Designing a minibinder against an archaeal SET domain methyltransferase

The target was an archaeal SET domain-containing protein-lysine N-methyltransferase, or possibly one domain of it. Its binding site combined the N-terminus, lysine-rich strands and loops, and a helical tyrosine. Every structure and outcome here was computed rather than measured, with binding predicted from a model's assessment of the interface.

Target sequence: MSMNVIVKKSGIERKGVFAKKDFKEGEVVIIWKPKKIVSKKERKKLPKDEQNHTAPTGDGRYIVMGVPERYVNHSCNPNTYAKNNSSIALNNIRKGEEITCDYSISGIDDWTMKCLCGSKNCRKKVYGNFFKLPKRLQKKYVPYLKDWFKEKFKNKLKEQK

Starting 63-residue binder: LEELIEELVGKSREIKEARGEDPWLEEFIDELVIDAIIDRDDLSFEEQVRVQDSVVRRVLSSN

Co-folded model of the target and the binder:
């Protein structure tokens, strides 16, 4: 497990990831160590719990998240984003804060979940598809999109201007 | 708190013996510690960190 985070009880879900030290904006918070990479077909054969802890790689495959990244919870006011198999600080993070991300960023899948993040601006429902976000949020999140996502959807991202 | 740490170190060593050179050994031990502290509302943040760090040090990085 990363020396700089701990998994413990969360107010969002049963488990959450928490900062063991301060992080500055742009600092790598978690370096992901995926259990394996699976095809879309192989992903469907995984237990449902494992399927819920996968992330697309942009080439039709999915990483299966390991510890601690699989326990990073969603927040509508996140303090990290995912890029380069890492969780990266969106802003300064204080020791003891929960590490969160917005699951809709770079999302391509047709799923939804109820949001329990408790944020003032909570959307109440999280979509696994980035383009189901309000246009204002889509524009805000463009700098944080994964490179493969930007390339794959460059025409659709252009229409938002 | 030391009693909890020693219990977890003992269980972690049993996992290590049972799994041998499993490339996922570290993850299994991490999950053991997570499950042990998750419902310990009596432990402070610093105590939970100490449990995690102590087990990792004694089982995974010790010589």
């Amino acid at each position: 497990m990363s020396m700089n985070v701990i998994v413990k009880k969360s107010g969002i879900e049963r488990k959450g990831v928490f900062a063991k030290k301060d992080f500055k904006e742009g600092e790598v918070v978690i370096i992901w160590k995926p259990k394996k990479i699976v095809s879309k077909k192989e992903r469907k054969k995984l237990p449902k719990d494992e399927q819920n802890h996968t992330a697309p790689t942009g080439d039709g495959r999915y990483i299966v998240m390991g510890v601690p990244e699989r326990y990073v919870n969603h927040s509508c006011n996140p303090n990290t984003y995912a890029k380069n198999n890492s969780s990266i600080a969106l802003n300064n993070i204080r020791k003891g804060e929960e590490i969160t991300c917005d699951y809709s960023i770079s999302g391509i899948d047709d799923w939804t979940m109820k949001c329990l993040c408790g944020s003032k601006n909570c959307r109440k429902k999280v979509y696994g598809n980035f383009f189901k976000l309000p246009k204002r949020l889509q524009k805000k999140y463009v700098p944080y999109l994964k490179d493969w996502f930007k390339e794959k959807f460059k025409n659709k991202l252009k229409e938002q201007k | 708190l030391e009693e909890l740490i020693e219990e977890l170190v003992g269980k972690s060593r049993e996992i290590k013996e049972a799994r041998g050179e499993d490339p996922w050994l570290e993850e299994f031990i991490d999950e053991l510690v997570i499950d042990a502290i998750i419902d310990r509302d009596d432990l402070s943040f610093e105590e939970q960190v100490r449990v995690q760090d102590s087990v990792v040090r004694r089982v995974l990085s010790s010589n």

The binder met the target mainly through its second and third helices and the loop between them. A script chose the swaps, all in the binder, and each variant was built on and compared with the running best, initially the starting design.

1. The first variant was p.Glu31Ile+p.Ile34Asp, both in the second helix. Glu31 had formed a salt bridge with target Lys15, touched Val67 and hydrogen-bonded to Tyr71, while Ile34 lay against target Met1, Val7, Lys15 and Tyr71. The pair was predicted to weaken binding greatly, and no reliable pose emerged. Losing polar bonds and putting charge into a largely hydrophobic patch could both have contributed.

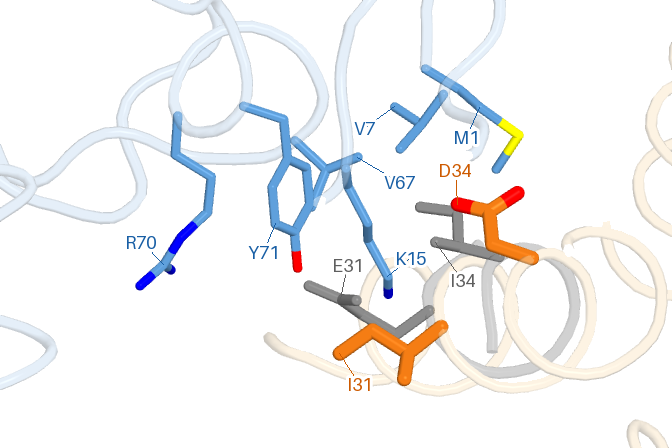
p.Glu31Ile+p.Ile34Asp near target Met1, Val7, Lys15 and Tyr71, with old side chains gray, new ones orange and target residues blue, as in all close-ups. In every panel, a dashed line is a polar contact in that particular model; the text goes by what most predictions agree on, which may be fewer bonds.

2. In p.Ile34Asp+p.Gln52Tyr, the same Ile34 swap accompanied replacement of third-helix Gln52, which had touched target Met1 and Ile6. A large predicted loss followed, again without a dependable pose. The shared aspartate, costly to bury, became a suspect, although it was never tested alone.

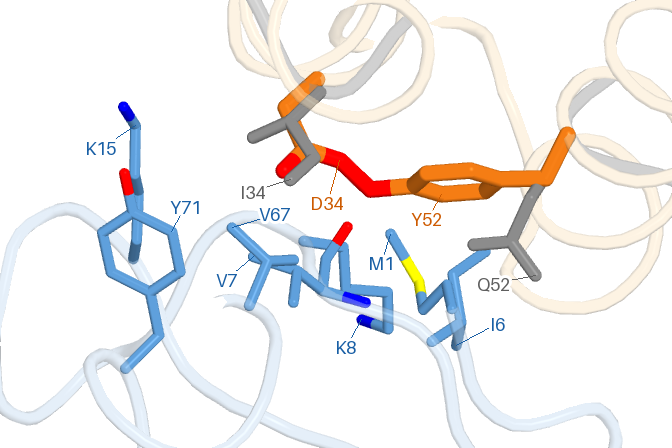
p.Ile34Asp+p.Gln52Tyr laid onto the earlier design's pose, near target Met1, Ile6 and Val7.

3. Next, p.Ile34Phe+p.Ser54Ala put a ring at Ile34's contact with target Met1, Val7, Lys15 and Tyr71, and changed third-helix Ser54, which had no regular partner. Affinity was expected to fall sharply, and the binder could not be placed with confidence. Since phenylalanine is also hydrophobic, position 34 probably depended on size and shape too.

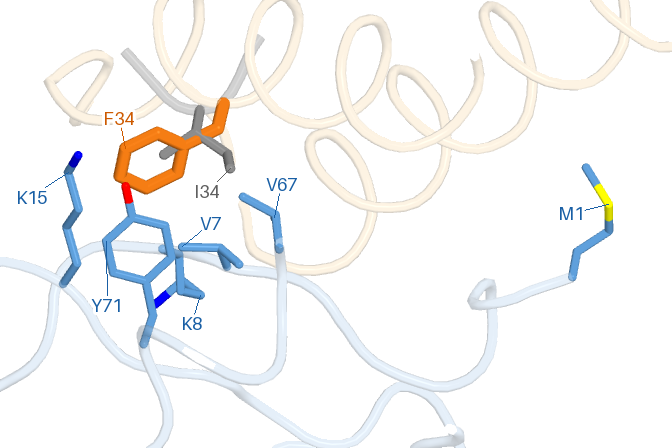
p.Ile34Phe beside target Met1, Val7, Lys15 and Tyr71.

4. With p.Trp24Asn+p.Glu27Asn, two residues became smaller amides. Loop residue Trp24 had rested on target Pro34 and Lys35, and second-helix Glu27 had touched Val67 and paired with Lys35. This variant was predicted to strengthen binding and became the running best. Asn24 still touched target Lys35, Asn27 hydrogen-bonded to the Val67 backbone, and binder Asp30 now reached Val67. Shorter side chains may have let the helix settle closer.

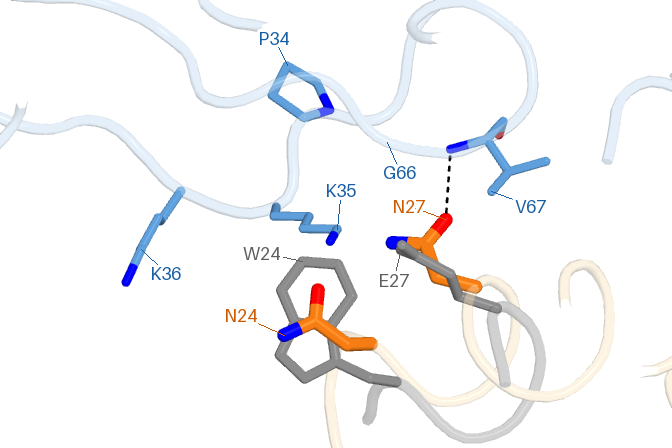
p.Trp24Asn+p.Glu27Asn near target Pro34, Lys35 and Val67.

5. The swaps p.Asn27Arg+p.Asp30Gln altered that bond to target Val67 and second-helix Asp30, which touched Met1 and Val67 and hydrogen-bonded to the Met1 backbone. The result was a predicted loss. Arg27 touched target Val67 and Gln30 touched Met1 and Val67, but both backbone bonds disappeared. Arginine was perhaps too long to replace asparagine's bond.

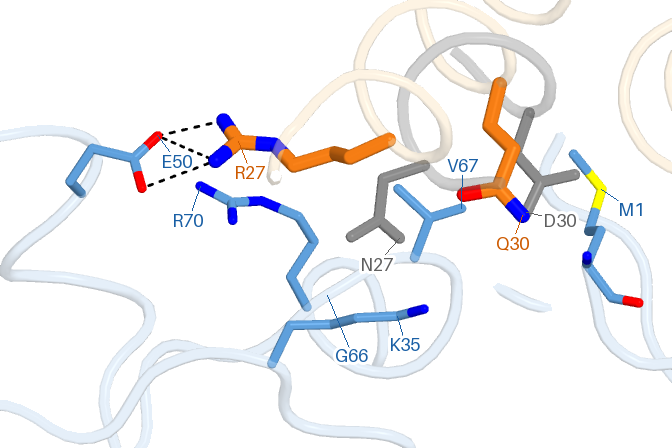
p.Asn27Arg+p.Asp30Gln with target Met1, Lys35 and Val67.

6. In p.Glu31Arg+p.Phe45Leu, Glu31 had been touching target Val67 and bonding to Tyr71, while third-helix Phe45 lay against Ile6, Lys8, Lys95 and Gly96. The variant was predicted to diminish binding severely. Arg31 paired with target Glu50 but sat near the like charge of Arg70, and Leu45 retained only Ile6. Binder Glu26 also lost a salt bridge to target Lys33. Repulsion and poorer packing were both plausible causes.

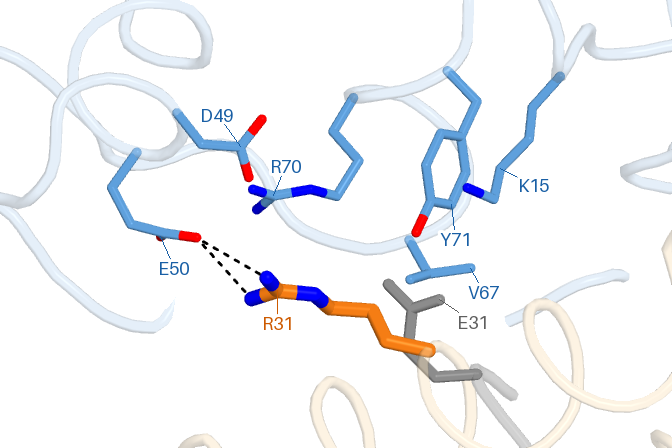
p.Glu31Arg among target Glu50, Val67, Arg70 and Tyr71.

7. The variant p.Ile38Leu+p.Val56Leu changed loop residue Ile38, which lay against target Lys8, Lys9, Arg14 and Lys15, and third-helix Val56, which had no lasting contact. It was expected to enhance affinity and became the running best. Leu38 kept the same partners, Leu56 grazed target Met1, and binder Glu31 regained its salt bridge with target Lys15. Leucine may have fitted the carbon stems of those basic residues better, although neither swap was isolated.

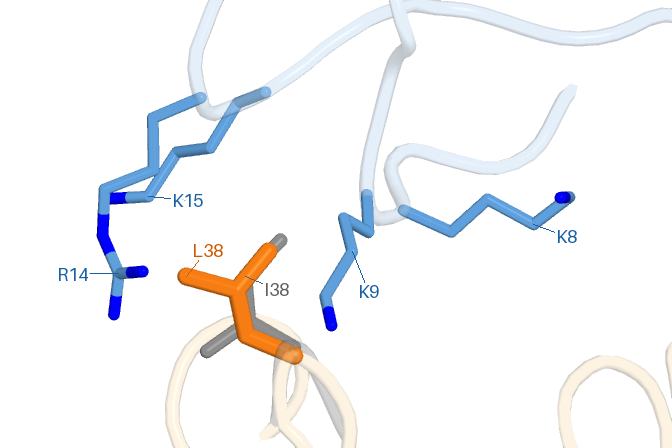
p.Ile38Leu against target Lys8, Lys9, Arg14 and Lys15.

8. Then p.Glu31Asp+p.Leu32Phe shortened the acid touching target Lys15, Val67 and Tyr71, and enlarged its neighbour Leu32, which had no steady partner. A predicted gain made this the running best. Asp31 kept only the Tyr71 hydrogen bond, and Phe32 stayed off the target. Elsewhere, binder Asp39 paired with target Lys9, Gln52 bonded to the Val7 backbone, and Ile34 left Tyr71. Local contacts did not explain the gain, which may have reflected a shift in seating.

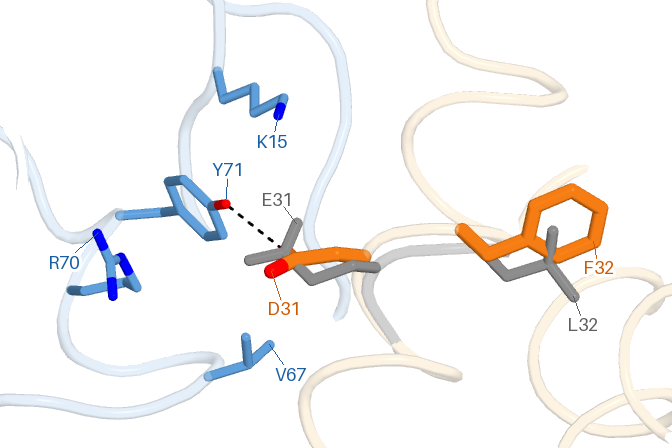
p.Glu31Asp+p.Leu32Phe near target Lys15, Val67 and Tyr71.

9. The pair p.Glu14Lys+p.Asp30Gln reversed a first-helix charge that had no regular target contact and replaced Asp30, which held target Met1 and Val67. Predicted binding was essentially unchanged, so the running best stayed. Lys14 found no partner, and Gln30 touched only target Val67. Asp30's bond to Met1 therefore seemed dispensable, casting more suspicion on Arg27 in variant 5.

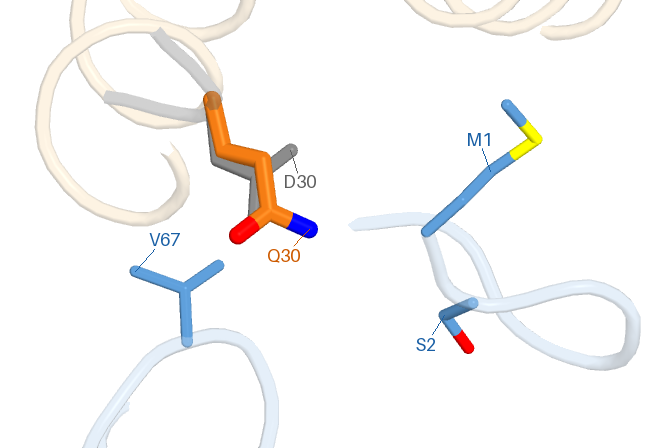
p.Asp30Gln beside target Met1, Ser2 and Val67.

10. In p.Phe28Tyr+p.Asp30Gln, that swap at the Met1 and Val67 contact was joined by a change to second-helix Phe28, which did not consistently touch the target. Expected affinity stayed about level, and neither swap was kept. Tyr28 gained no partner and Gln30 again touched only target Val67, supporting the idea that position 30 was tolerant.

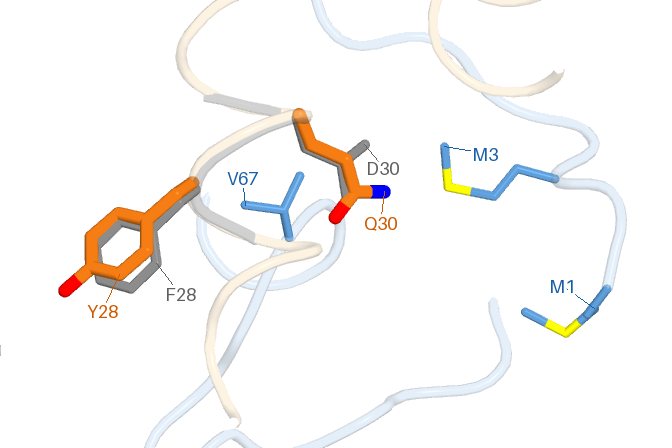
p.Phe28Tyr+p.Asp30Gln near target Met1, Met3 and Val67.

11. Both acids in p.Asp30Met+p.Asp31Glu had made hydrogen bonds, Asp30 to the target's Met1 backbone and Asp31 to Tyr71. No appreciable change in binding was predicted, leaving the running best in place. Both new residues touched target Val67 and Glu31 kept the Tyr71 bond, while binder Glu26 and Leu56 lost Met1. Either acid apparently could serve at position 31.

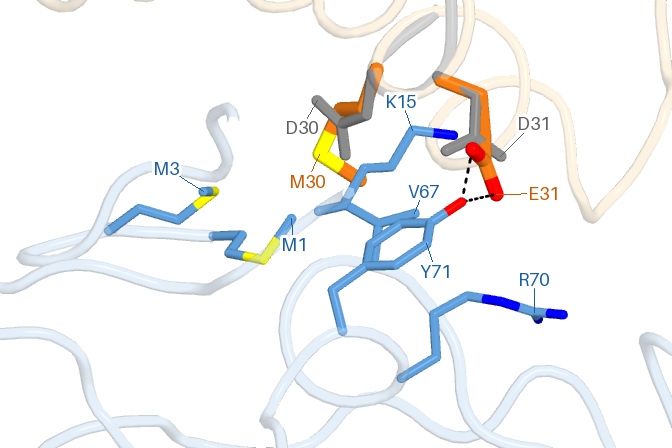
p.Asp30Met+p.Asp31Glu with target Met1, Val67 and Tyr71.

12. On the third helix, p.Phe45Trp+p.Gln48Lys enlarged the ring lying against target Ile6, Lys8, Lys95 and Gly96, and added charge where Gln48 touched Lys8. This was predicted to weaken binding drastically, with no trustworthy pose. Tryptophan may have crowded its site, and the new lysine may have repelled target Lys8.

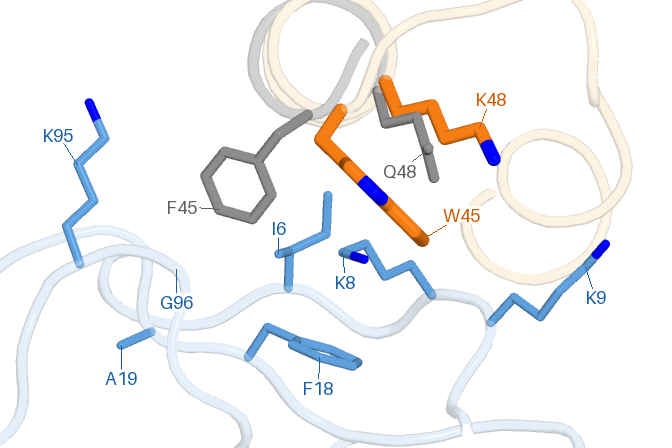
p.Phe45Trp+p.Gln48Lys laid onto the earlier design's pose, near target Ile6, Lys8, Lys95 and Gly96.

13. The variant p.Asn27Phe+p.Gln52Phe replaced amides bonded to the target backbone, Asn27 at Val67 and Gln52 at Val7 beside Ile6. It gave a large predicted loss. Phe27 spread across target Lys35, Gly66, Val67 and Arg70, while Phe52 only brushed Ile6. The added packing apparently could not make up for the missing hydrogen bonds.

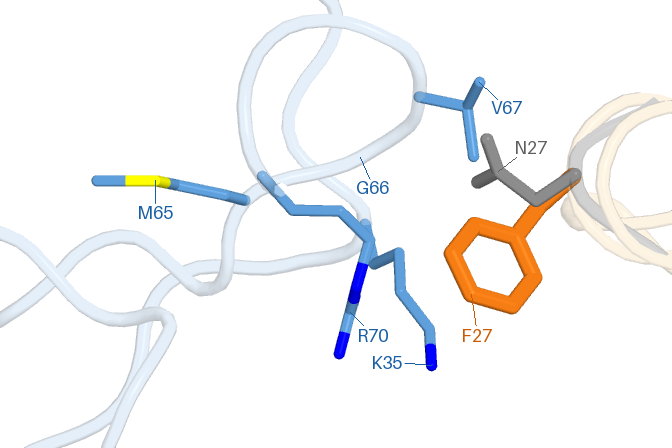
p.Asn27Phe against target Lys35, Gly66, Val67 and Arg70.

14. In p.Glu26Gly+p.Asp31Glu, second-helix Glu26 had bonded to the target's Met1 backbone and Asp31 to Tyr71. The swaps were expected to reduce affinity substantially. Gly26 made no steady contact, and Glu31 left Tyr71 for target Lys35 and Val67. Variant 11 had tolerated both Glu31 and loss of the Glu26 bond, so glycine's tendency to loosen a helix was a likelier explanation.

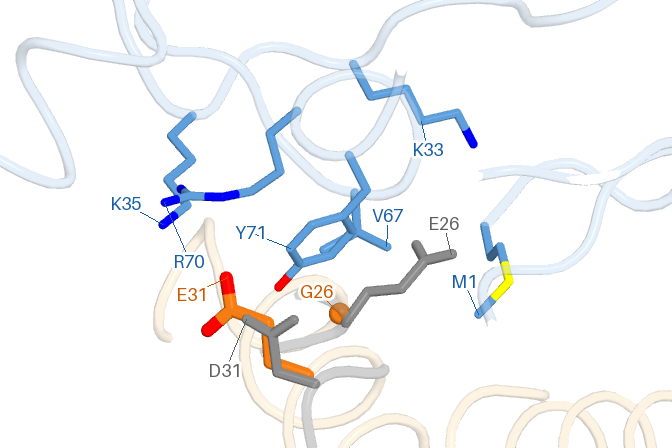
p.Glu26Gly+p.Asp31Glu near target Met1, Lys35, Val67 and Tyr71.

15. Next came p.Asp30Met+p.Asp41Pro, at Asp30's contact with target Met1 and Val67 and at loop residue Asp41, which formed a salt bridge with Lys9. The pair was predicted to diminish binding. Met30 touched target Val67, and Pro41 had no partner. Since Met30 had been tolerated earlier, the lost salt bridge or a stiffened loop was the more probable cause.

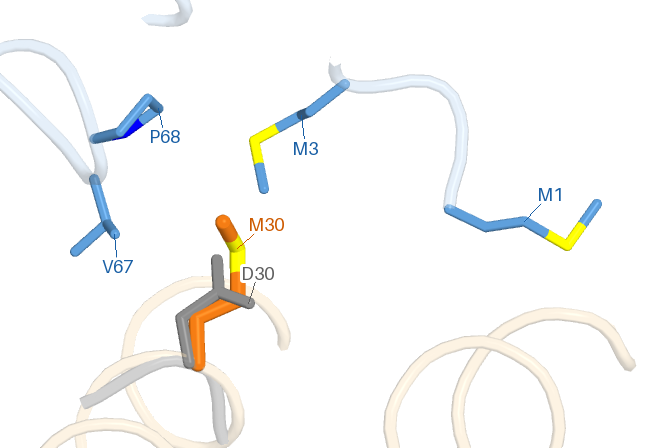
p.Asp30Met beside target Met1, Val67 and Pro68.

16. With p.Asn27Tyr+p.Asp53Glu, the script changed Asn27, bonded to the target's Val67 backbone, and third-helix Asp53, paired with Lys20. The predicted loss was large. Glu53 preserved its salt bridge, whereas Tyr27 left Val67 for target Arg70. A bulky ring at position 27 again seemed poorly suited to the backbone contact.

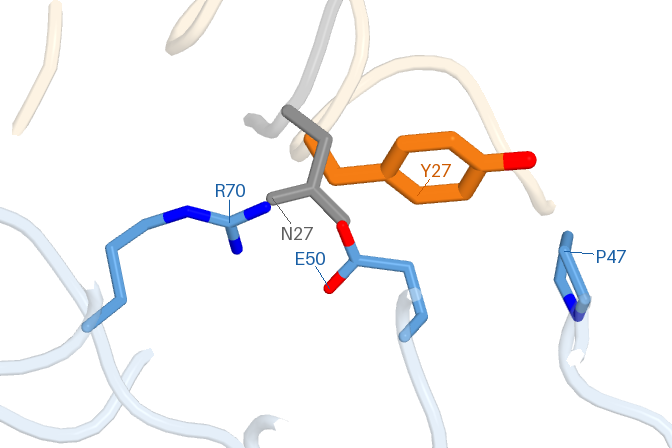
p.Asn27Tyr with target Pro47, Glu50 and Arg70, the old binder laid onto the new pose.

17. Two loop residues changed in p.Asn24Gln+p.Leu38Met: Asn24 had touched target Lys35, and Leu38 had lain against Lys8, Lys9, Arg14 and Lys15. Binding was predicted to weaken. Gln24 added a bond to the target's Lys35 backbone, but Met38 lost Lys8. Unbranched methionine may have filled this spot less well than leucine or isoleucine.

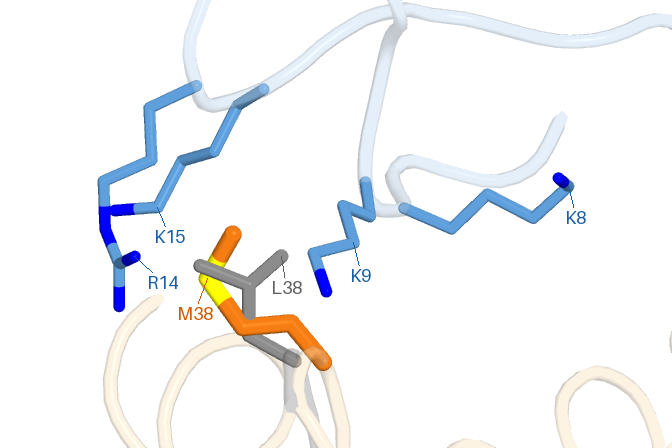
p.Leu38Met among target Lys8, Lys9, Arg14 and Lys15.

18. The swaps p.Glu26Ile+p.Asp41Gly removed Glu26's bond to the target's Met1 backbone and Asp41's salt bridge with Lys9. Expected affinity dropped steeply, and no convincing pose was found. Both positions had featured in earlier losses, and the cause could have been missing acids, disturbed backbone geometry or both.

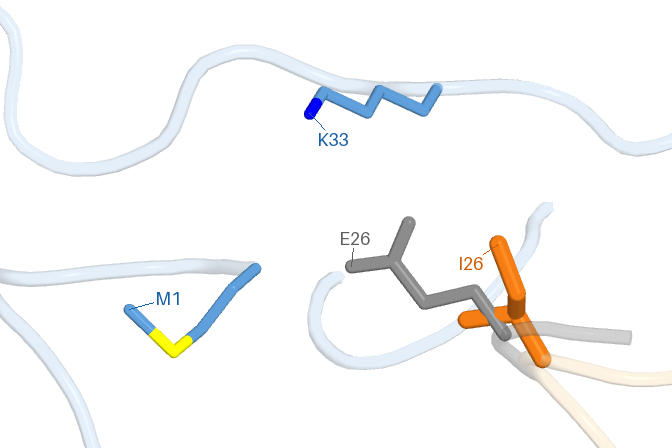
p.Glu26Ile near target Met1 and Lys33.

19. In p.Asn27Trp+p.Asp31Phe, aromatic rings replaced Asn27, bonded to the target's Val67 backbone, and Asp31, bonded to Tyr71. This was predicted to diminish binding greatly. Trp27 lay against target Pro34 and Lys35, and Phe31 touched Val67, with neither bond retained. This region seemed to favor polar partners over extra bulk.

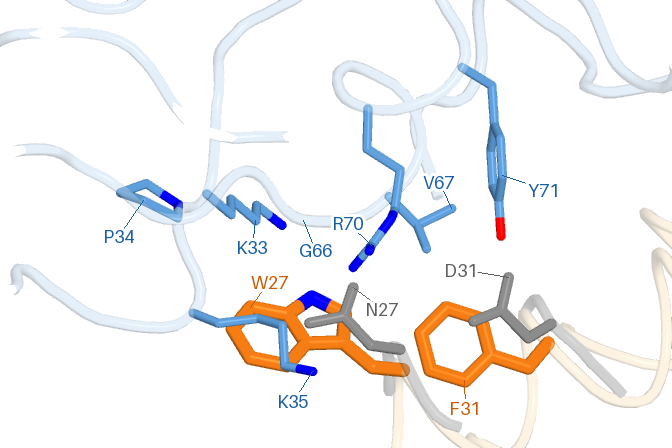
p.Asn27Trp+p.Asp31Phe near target Pro34, Lys35, Val67 and Tyr71.

The overall best was variant 8, carrying p.Trp24Asn+p.Glu27Asn+p.Glu31Asp+p.Leu32Phe+p.Ile38Leu+p.Val56Leu. It had a confidently modelled interface and a large predicted gain in binding over the start.

Final binder: LEELIEELVGKSREIKEARGEDPNLENFIDDFVIDAILDRDDLSFEEQVRVQDSVLRRVLSSN

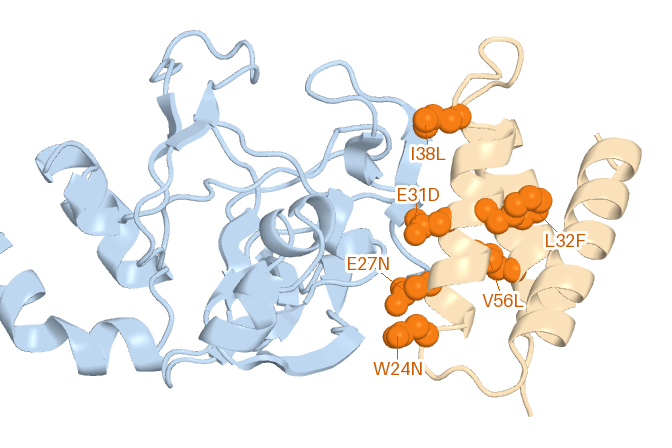
The whole final complex, with the target pale blue, the binder pale orange and side chains that differ from the start as orange spheres.

The predictions favored well-fitted hydrophobic side chains surrounded by acids, although paired swaps left individual contributions uncertain. Binder Ile34 covered target Met1, Val7 and Lys15, Leu38 lay among Lys8, Lys9, Arg14 and Lys15, and Phe45 sat against Ile6, Lys8, Lys95 and Gly96. Binder Asp41 paired with target Lys9, as did Asp39, which also reached Arg14. Binder Asp35, Glu46 and Asp53 met target Lys15, Lys95 and Lys20, respectively, though their charges were never removed to test them.

The predictions also favored polar residues able to make specific hydrogen bonds: binder Asn27 and Gln52 to the target backbone at Val67 and Val7, and aspartate or glutamate at position 31 to target Tyr71. Position 30 accepted aspartate, glutamine or methionine. Predicted losses accompanied arginine or aromatic residues at binder positions 27 and 31, rings at 52, lysine at 48, methionine at 38, and every replacement tried for Glu26, Ile34, Asp41 and Phe45, making these the changes to avoid.